Side-chain edits in a minibinder against a MarR repressor

The starting design is a 66-residue minibinder that lies against its target, the DNA-binding transcriptional repressor MarR from Actinomycetes, mainly through its first helix. All structures here are models, so every effect on binding is a prediction and not a measurement.

Target: MSSEREDLVAELLLRSRKLSTETVMFHAAIAEQNGLSAVESKVTDYLARLGPLTPKELAEYAGLAPASVTALVDRLERKGVVNRMPHPDDRRKVLVRVDPANVERAAPLWDFIVAAMKSIAAGYSDEQLQTVIGFLDQAAAITHESTVRLTHRSAE

Starting design: QPPKLSNGAQLLRLPMLQAELRFAVREGASDEELKEMIREGYKKIYGKDKEPSELFMERMIKDARQ

Predicted structure:
């Protein structure tokens, strides 16, 4: 591997960390604007990305104790952020999902960053965008796996 | 007929469409049923005259099945 390529990879890693930091700061600001704790905002994001989940599944994904998840879902439901729906396989069980009305309330907070990102994307070719999409998918998967590896280490 | 969603709403609604696809997969939806859901959801997000590409639909379905 050439030194130029090694420098590009090093720069990629530095810029990825910078983006990660800014993303964390932005999501914290969004949570504050919505009156959500950091944990409440994290759980809401899981539900938005993974779809309706049982409280058990949510606890597993979020790394939370079952009692903590129950209390958290109750708070989010009272805030109008999530709602409960019957489980398709067992109507006595429930699924938790993001309330569509909450999405409409939150949308204005995202208008500027989305418009700005679309403007940035306009400067790239379709081929370049496909490359960036592929990188982001792989980076997200590796980051998730890394998180899993860290949480499994504590069990030893 | 509601107008197309704002930029922020597009960003927040697209993952919700993905979540609906995941739910449909759990209930045994076929790829063709998922594509129809994507076409309908896409129009609600981006406008009634908009159609998703085949690649966009394939990626959404792949994500929903993992």
């Amino acid at each position: 591997m050439s030194s130029e390529r090694e420098d590009l990879v090093a720069e990629l890693l530095l810029r990825s960390r910078k983006l990660s930091t800014e993303t964390v700061m932005f999501h914290a600001a969004i949570a504050e604007q919505n009156g959500l704790s950091a944990v409440e905002s994290k759980v809401t994001d899981y539900l938005a990305r993974l779809g309706p989940l049982t409280p058990k599944e949510l606890a597993e994904y979020a790394g939370l104790a079952p009692a903590s998840v129950t209390a958290l879902v109750d708070r989010l439901e009272r805030k109008g952020v999530v709602n409960r729906m019957p489980h398709p396989d067992d109507r006595r069980k429930v699924l938790v999902r993001v309330d569509p009305a909450n999405v409409e309330r939150a949308a204005p907070l995202w208008d500027f960053i989305v418009a700005a990102m679309k403007s940035i994307a306009a400067g790239y070719s379709d081929e370049q965008l496909q490359t960036v999409i592929g990188f982001l998918d792989q980076a997200a998967a590796i980051t998730h796996e890394s998180t899993v590896r860290l949480t499994h280490r504590s069990a030893e | 007929q509601p107008p197309k969603l704002s930029n922020g709403a597009q960003l927040l609604r697209l993952p919700m469409l993905q979540a609906e696809l995941r739910f449909a997969v759990r209930e045994g939806a076929s790829d063709e049923e998922l594509k129809e859901m994507i076409r309908e959801g896409y129009k609600k997000i981006y406008g009634k005259d908009k159609e998703p590409s085949e690649l966009f639909m394939e990626r959404m379905i792949k994500d929903a099945r993992q």

Binder residues S6 to M16 follow a helical stretch of the target from P100 to K118, with L11 and L12 against the target's W110. Farther along the same binder helix, R22 to E27 face a region that includes the target's R49, E57, P88 and L95. The binder's third helix adds a hydrogen bond from R59 to target Q130. Each mutant is made from the running best, initially this design, and compared with it.

The first mutant changes R to N at position 26, where the arginine forms a salt bridge with target E57. Predicted binding is about the same. The shorter asparagine finds no lasting partner, which suggests that the bridge contributes little, and the edit is not kept.

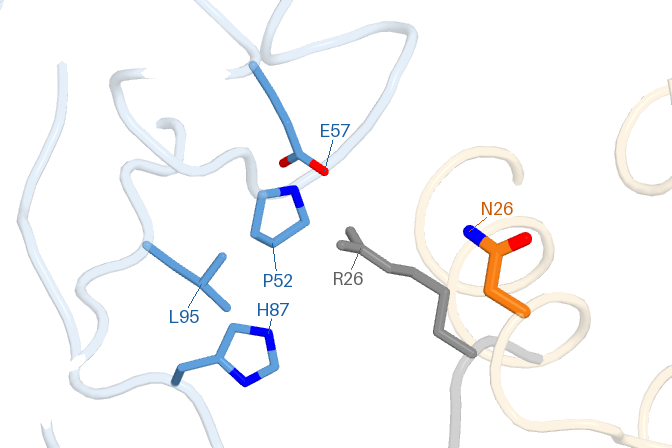
R to N at position 26 beside target P52, E57, H87 and L95, with the old side chain gray, the new one orange and target residues blue. Here and below, any dashes link polar atoms that lie close in one sampled model; the text counts only contacts that most of the models share.

R13 of the binder rests against target P100 and V103, and the next edit is R to Y at position 13. It is expected to make little difference. The tyrosine lies against V103 and E104 and hydrogen-bonds to E104 and the P100 backbone, but these bonds may merely replace what the target would get from water. R13 stays.

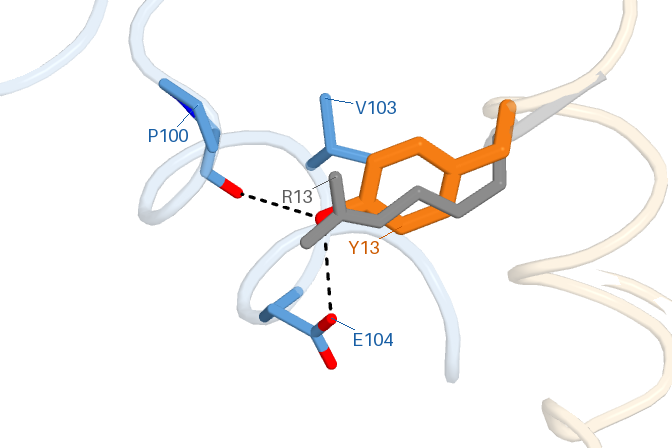
R to Y at position 13, with target P100, V103 and E104.

One mutant combines F to M at position 23 with R to E at position 26, replacing the ring that contacts target P88 and L95 and the partner of target E57. Predicted binding hardly moves. M23 settles against target P52, while E26 has no stable contact. This end of the helix appears tolerant, although neither edit is adopted.

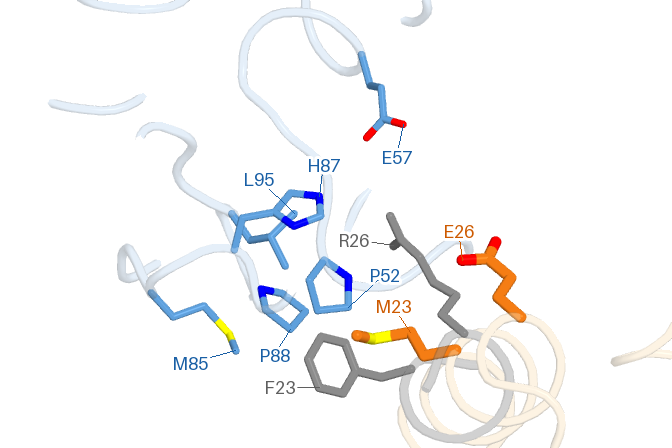
F to M at position 23 and R to E at position 26, with target P52, E57, M85, H87, P88 and L95.

L to I at position 11 comes with R to H at position 22. The leucine sits against target W110 and V114, and the arginine hydrogen-bonds to the backbone of target R49. The pair leaves predicted binding essentially unchanged and is set aside. I11 presents a similar hydrophobic volume to the same partners, while H22 gives up the bond and only grazes target L50.

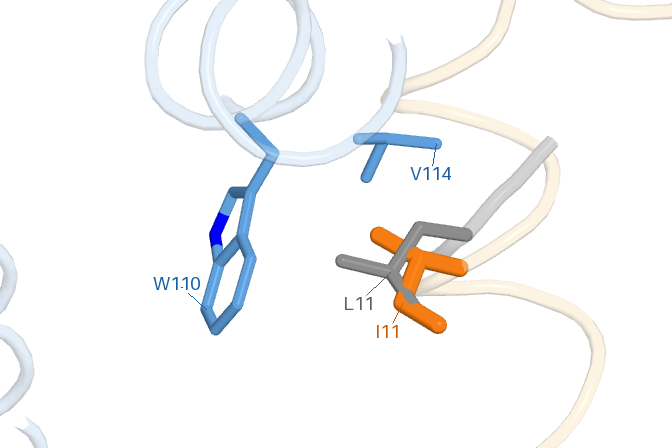
L to I at position 11, with target W110 and V114.

The next mutant carries N to L at position 7 and L to I at position 12. N7 lies along target V114, A115 and K118 and hydrogen-bonds to the lysine, while L12 nestles among target V103, A106, A107 and W110. Predicted binding is weaker, so both original residues remain. The new side chains keep the same neighbors, but L7 cannot form the hydrogen bond. That loss or a poorer fit of the branched isoleucine could be responsible.

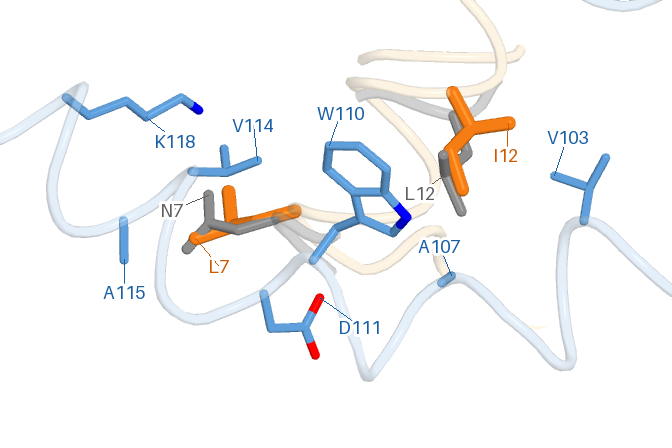
N to L at position 7 and L to I at position 12, with target V103, A107, W110, D111, V114, A115 and K118.

G to Y at position 8 is paired with L to M at position 11. The glycine backbone hydrogen-bonds to target D111, and the leucine contacts target W110 and V114. Together the edits are expected to hurt binding badly, and they are dropped. The model gives no reliable placement for this binder, so its contacts cannot be read. A large ring where there was no side chain may obstruct the approach, but the methionine's share is unknown.

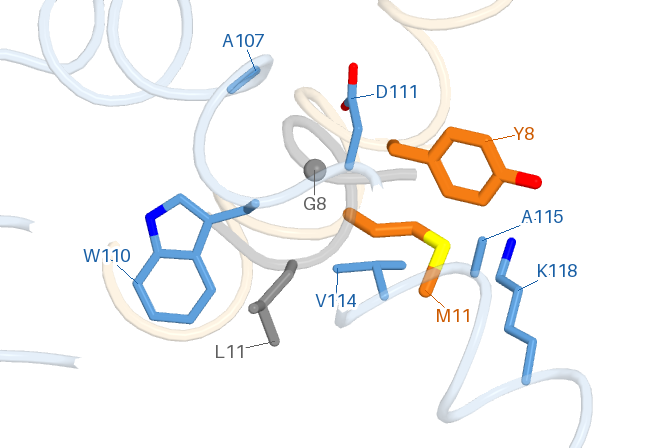
G to Y at position 8 and L to M at position 11, with target A107, W110, D111, V114, A115 and K118.

M to R at position 16 and R to Y at position 26 replace the methionine that covers target P100 and V103 and the arginine that pairs with target E57. Predicted binding is weaker, and the starting design remains the running best. The placement is again too uncertain to assign contacts. Since position 26 has accepted other residues, a charge on the nonpolar patch at position 16 is the likelier cause, though it is not tested alone.

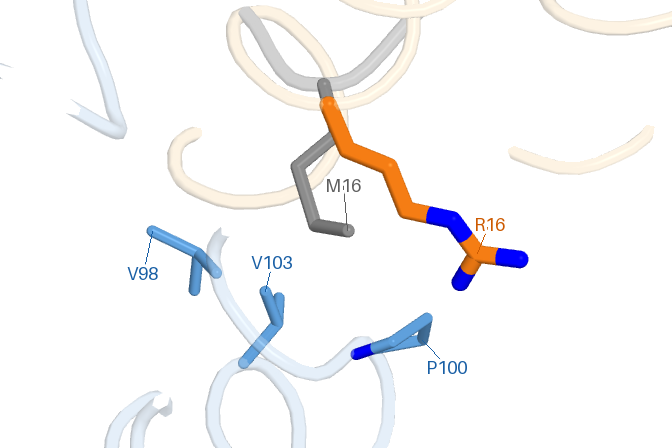
M to R at position 16, with target V98, P100 and V103.

Another mutant has Q to E at position 10, where the glutamine hydrogen-bonds to target K118, and F to R at position 23, where the ring meets target P88 and L95. This combination is expected to hurt and is not kept. E10 forms a salt bridge with K118, but binder N7 no longer rests against that lysine. R23 trades the ring's contacts for a hydrogen bond to the backbone of target P52. The new polar links apparently do not repay these losses, and the blame cannot be divided between the edits.

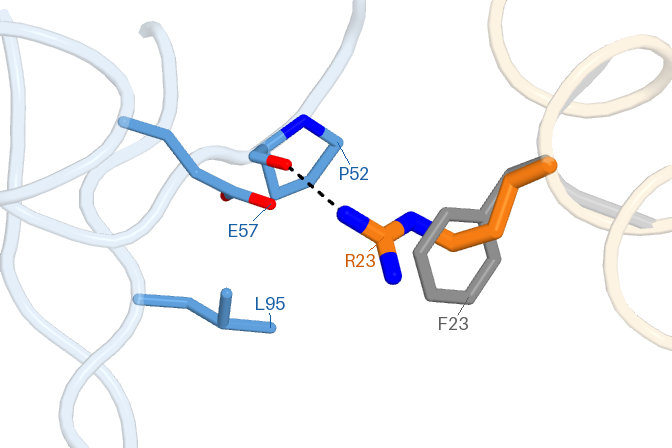
F to R at position 23, with the old binder laid onto the new pose and target P52, E57 and L95 shown.

L to F at position 11 is a single edit to the residue facing target W110 and V114. Predicted binding is stronger, and this mutant becomes the running best. The partners are unchanged, so the gain probably comes from fit: a broad aromatic ring can cover the tryptophan and valine more fully than either leucine or isoleucine.

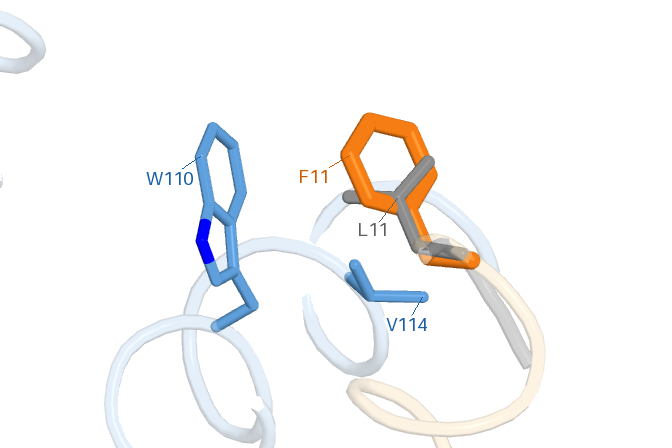
L to F at position 11, with target W110 and V114.

In the running best, binder F23 contacts target P52 as well as P88 and L95. The edit F to I at position 23 has no clear effect on predicted binding. Isoleucine keeps P52 and picks up target M85 in place of the others, suggesting that this surface offers more than one way to seat a nonpolar group. F23 is retained.

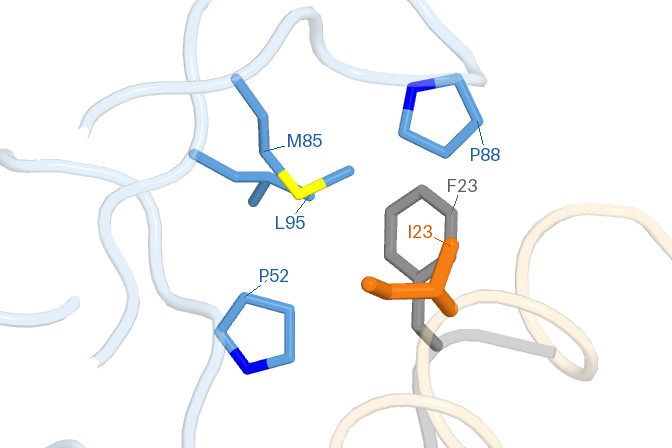
F to I at position 23, with target P52, M85, P88 and L95.

G to I at position 8 alters the residue whose backbone bonds to target D111. Predicted binding is weaker, so the glycine stays. I8 touches target A107, W110, D111 and V114, and binder R26 gains a bond to the backbone of target L50. However, the backbone bond at position 8 disappears, and binder N7, Q10 and L12 lose their links to target V114, K118 and A106, respectively. The added bulk seems to push the helix out of its seat.

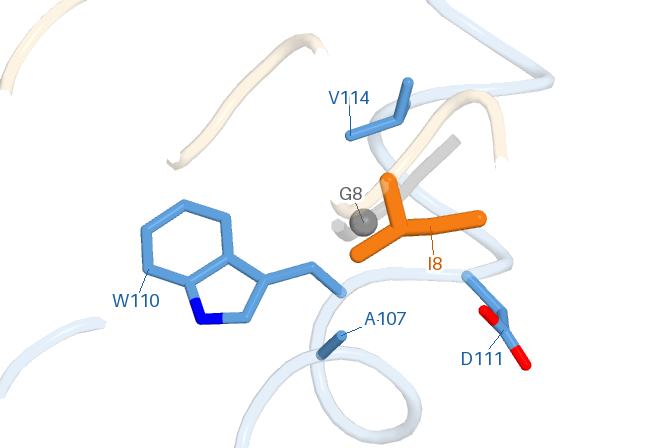
G to I at position 8, with target A107, W110, D111 and V114.

G to N at position 8 is combined with A to S at position 19. The glycine bonds to target D111, while the alanine only brushes target A48 and L50 to P52. The pair is expected to hurt and is discarded. N8 still hydrogen-bonds to D111, and S19 remains in light contact. Binder R13 and R26 gain bonds to the target backbone, but binder S6 loses its bond to D111, and N7 loses its V114 contact and K118 bond. This pattern fits crowding at position 8, although the serine may contribute.

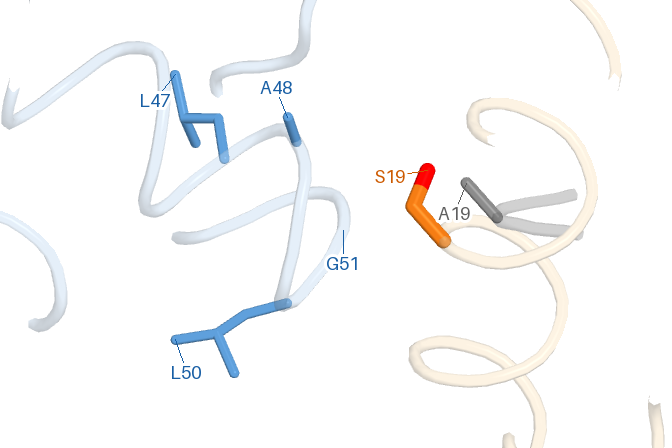
A to S at position 19, with target L47, A48, L50 and G51.

L to H at position 12 replaces the leucine held among target V103, A106, A107 and W110. The result is weaker predicted binding, and L12 is kept. Histidine reaches V103 and W110 and hydrogen-bonds to the tryptophan, but leaves both alanines, and binder F23 loses target L95. A flat, polar ring probably fills this hydrophobic hollow less well than leucine.

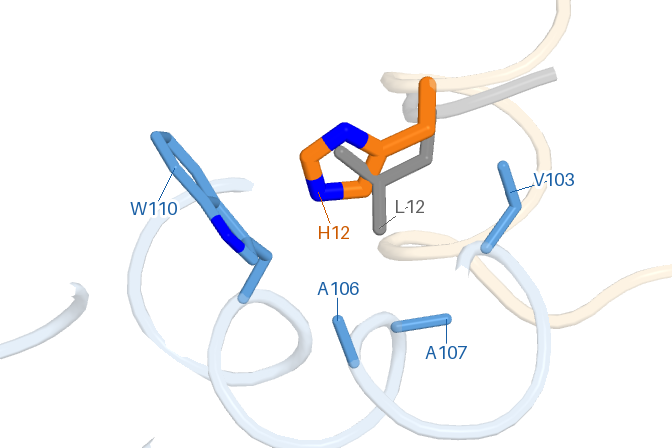
L to H at position 12, with target V103, A106, A107 and W110.

F to Y at position 23 accompanies L to N at position 55. The phenylalanine contacts target P52, P88 and L95, while the leucine, in the third helix, just reaches target Q130. Predicted binding stays level, and the running best stands. Y23 keeps the ring's partners, adds target M85 and bonds to the backbone of target P86, while N55 makes no lasting contact. Binder R22 and R26 also gain contacts, so a richer interface here brings no evident benefit.

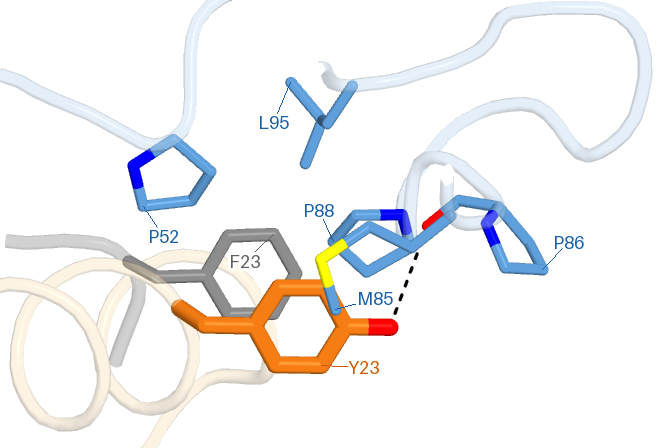
F to Y at position 23, with target P52, M85, P86, P88 and L95.

G to R at position 8 puts a positive charge on the residue whose backbone bonds to target D111. Predicted binding is much weaker, and the edit is dropped. R8 forms a salt bridge with D111 and touches target A107, and new contacts appear at binder R26, E27 and R59. Yet binder S6, N7 and Q10 lose their links to target D111, V114 and K118, respectively. Every mutant with a side chain here, whether nonpolar, polar or charged, has fared worse in the models, which points to a lack of room.

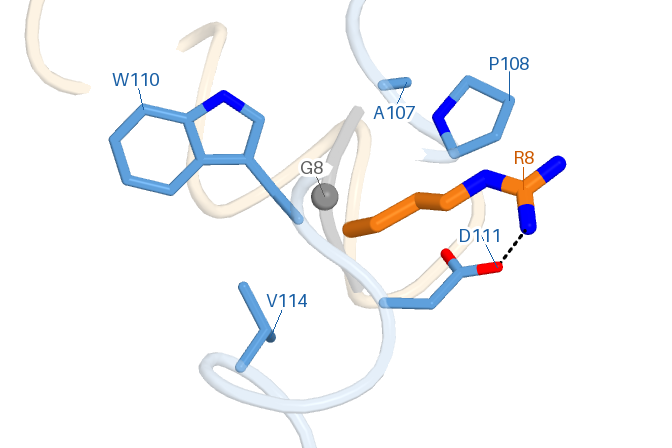
G to R at position 8, with target A107, P108, W110, D111 and V114.

A to G at position 19 comes with E to R at position 27. The alanine lightly contacts the target around A48 and L50, and the glutamate sits near the like charge of target D89. The pair is expected to help, and it joins F11 in the new running best. R27 lies against target P88 and forms a salt bridge with D89, G19 skims target A48 to G51, and binder R26 gains a bond to the backbone of target L50. Turning repulsion into attraction is a plausible cause, but glycine may also allow a closer approach, and neither edit is isolated.

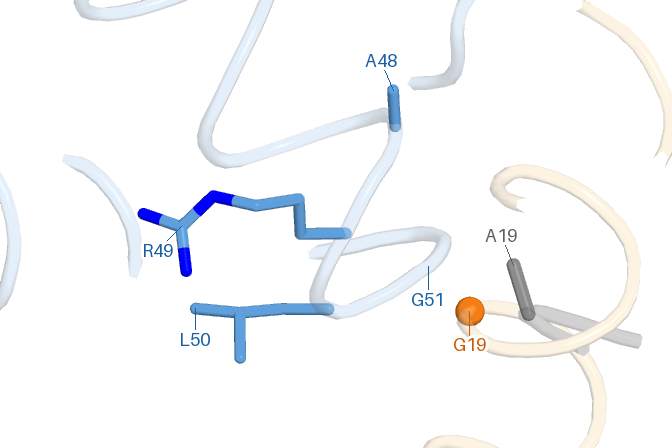
A to G at position 19, with target A48, R49, L50 and G51.

N to D at position 7 changes the residue that lies along target V114, A115 and K118 and hydrogen-bonds to the lysine. Little changes in predicted binding, and N7 stays. The similarly shaped aspartate keeps these neighbors and turns the bond into a salt bridge, so a polar partner for K118 seems sufficient with or without a charge.

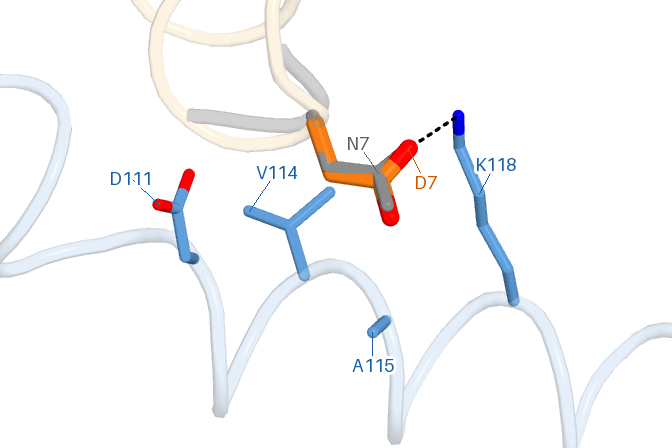
N to D at position 7, with target D111, V114, A115 and K118.

P to R at position 15 replaces a proline in the first helix that has only slight contact with target A48. Predicted binding is stronger, making this mutant the running best. R15 reaches target D45 to form a salt bridge, and neighboring binder M16 gains contact with target P100. The new charge pair probably helps, and removing a proline may also steady the helix.

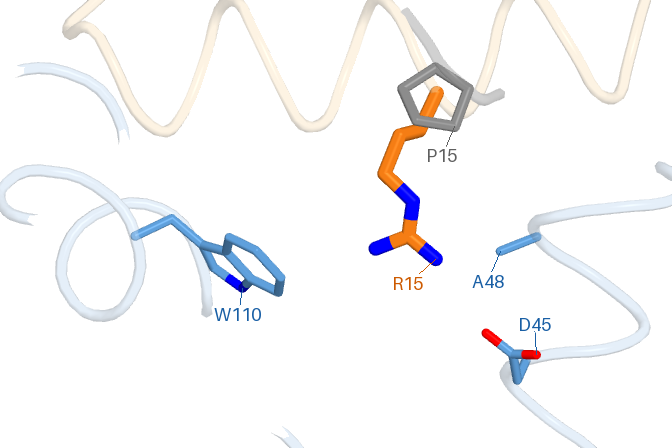
P to R at position 15, with target D45, A48 and W110.

A to M at position 9 is paired with R to M at position 27. The alanine is at the fringe of target A107 and D111, while the arginine contacts target P88 and pairs with D89. Predicted binding is comparable, and neither edit is carried forward. M9 lies against target E104 and A107, and M27 against H87 and D89. The added packing may offset the lost salt bridge, or avoiding a negative charge may be what matters most at position 27.

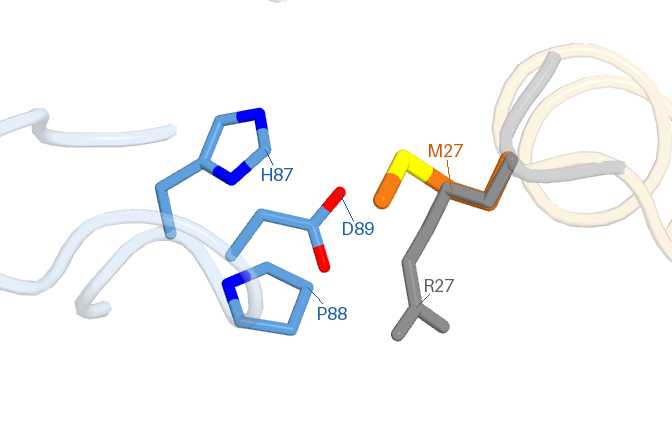
R to M at position 27, with target H87, P88 and D89.

The best design overall carries L to F at position 11, P to R at position 15, A to G at position 19 and E to R at position 27. Its predicted binding is much stronger than that of the starting design, and its interface is modeled with confidence.

Final design: QPPKLSNGAQFLRLRMLQGELRFAVRRGASDEELKEMIREGYKKIYGKDKEPSELFMERMIKDARQ

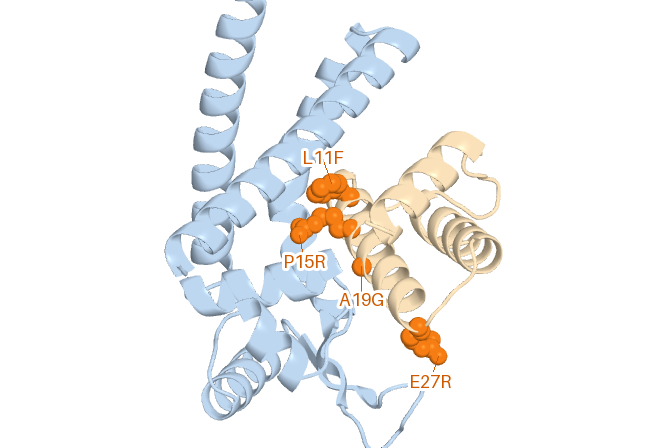
The whole final complex, with the target pale blue, the binder pale orange and the side chains that differ from the start as orange spheres.

The predictions favor a binder whose first helix sits close against the target's W110 region. That means glycine at position 8, phenylalanine at 11 against target W110 and V114, leucine at 12 among target V103, A106, A107 and W110, and probably a nonpolar residue such as methionine at 16. Around this core, binder S6 bonds to target D111, and polar residues at 7 and 10 engage target K118. Arginine is favored at 15, opposite target D45, as is the combination of glycine at 19 with arginine at 27, near target D89.

Positions 13, 22 and 26 accept some substitutions, and position 23 takes several nonpolar or aromatic side chains. The models argue against any added bulk at position 8 and a polar ring at 12, and less firmly against arginine at 16 or 23 and an acid at 27. A new hydrogen bond or salt bridge is unlikely to improve predicted binding if it displaces the close fit near the start of the helix.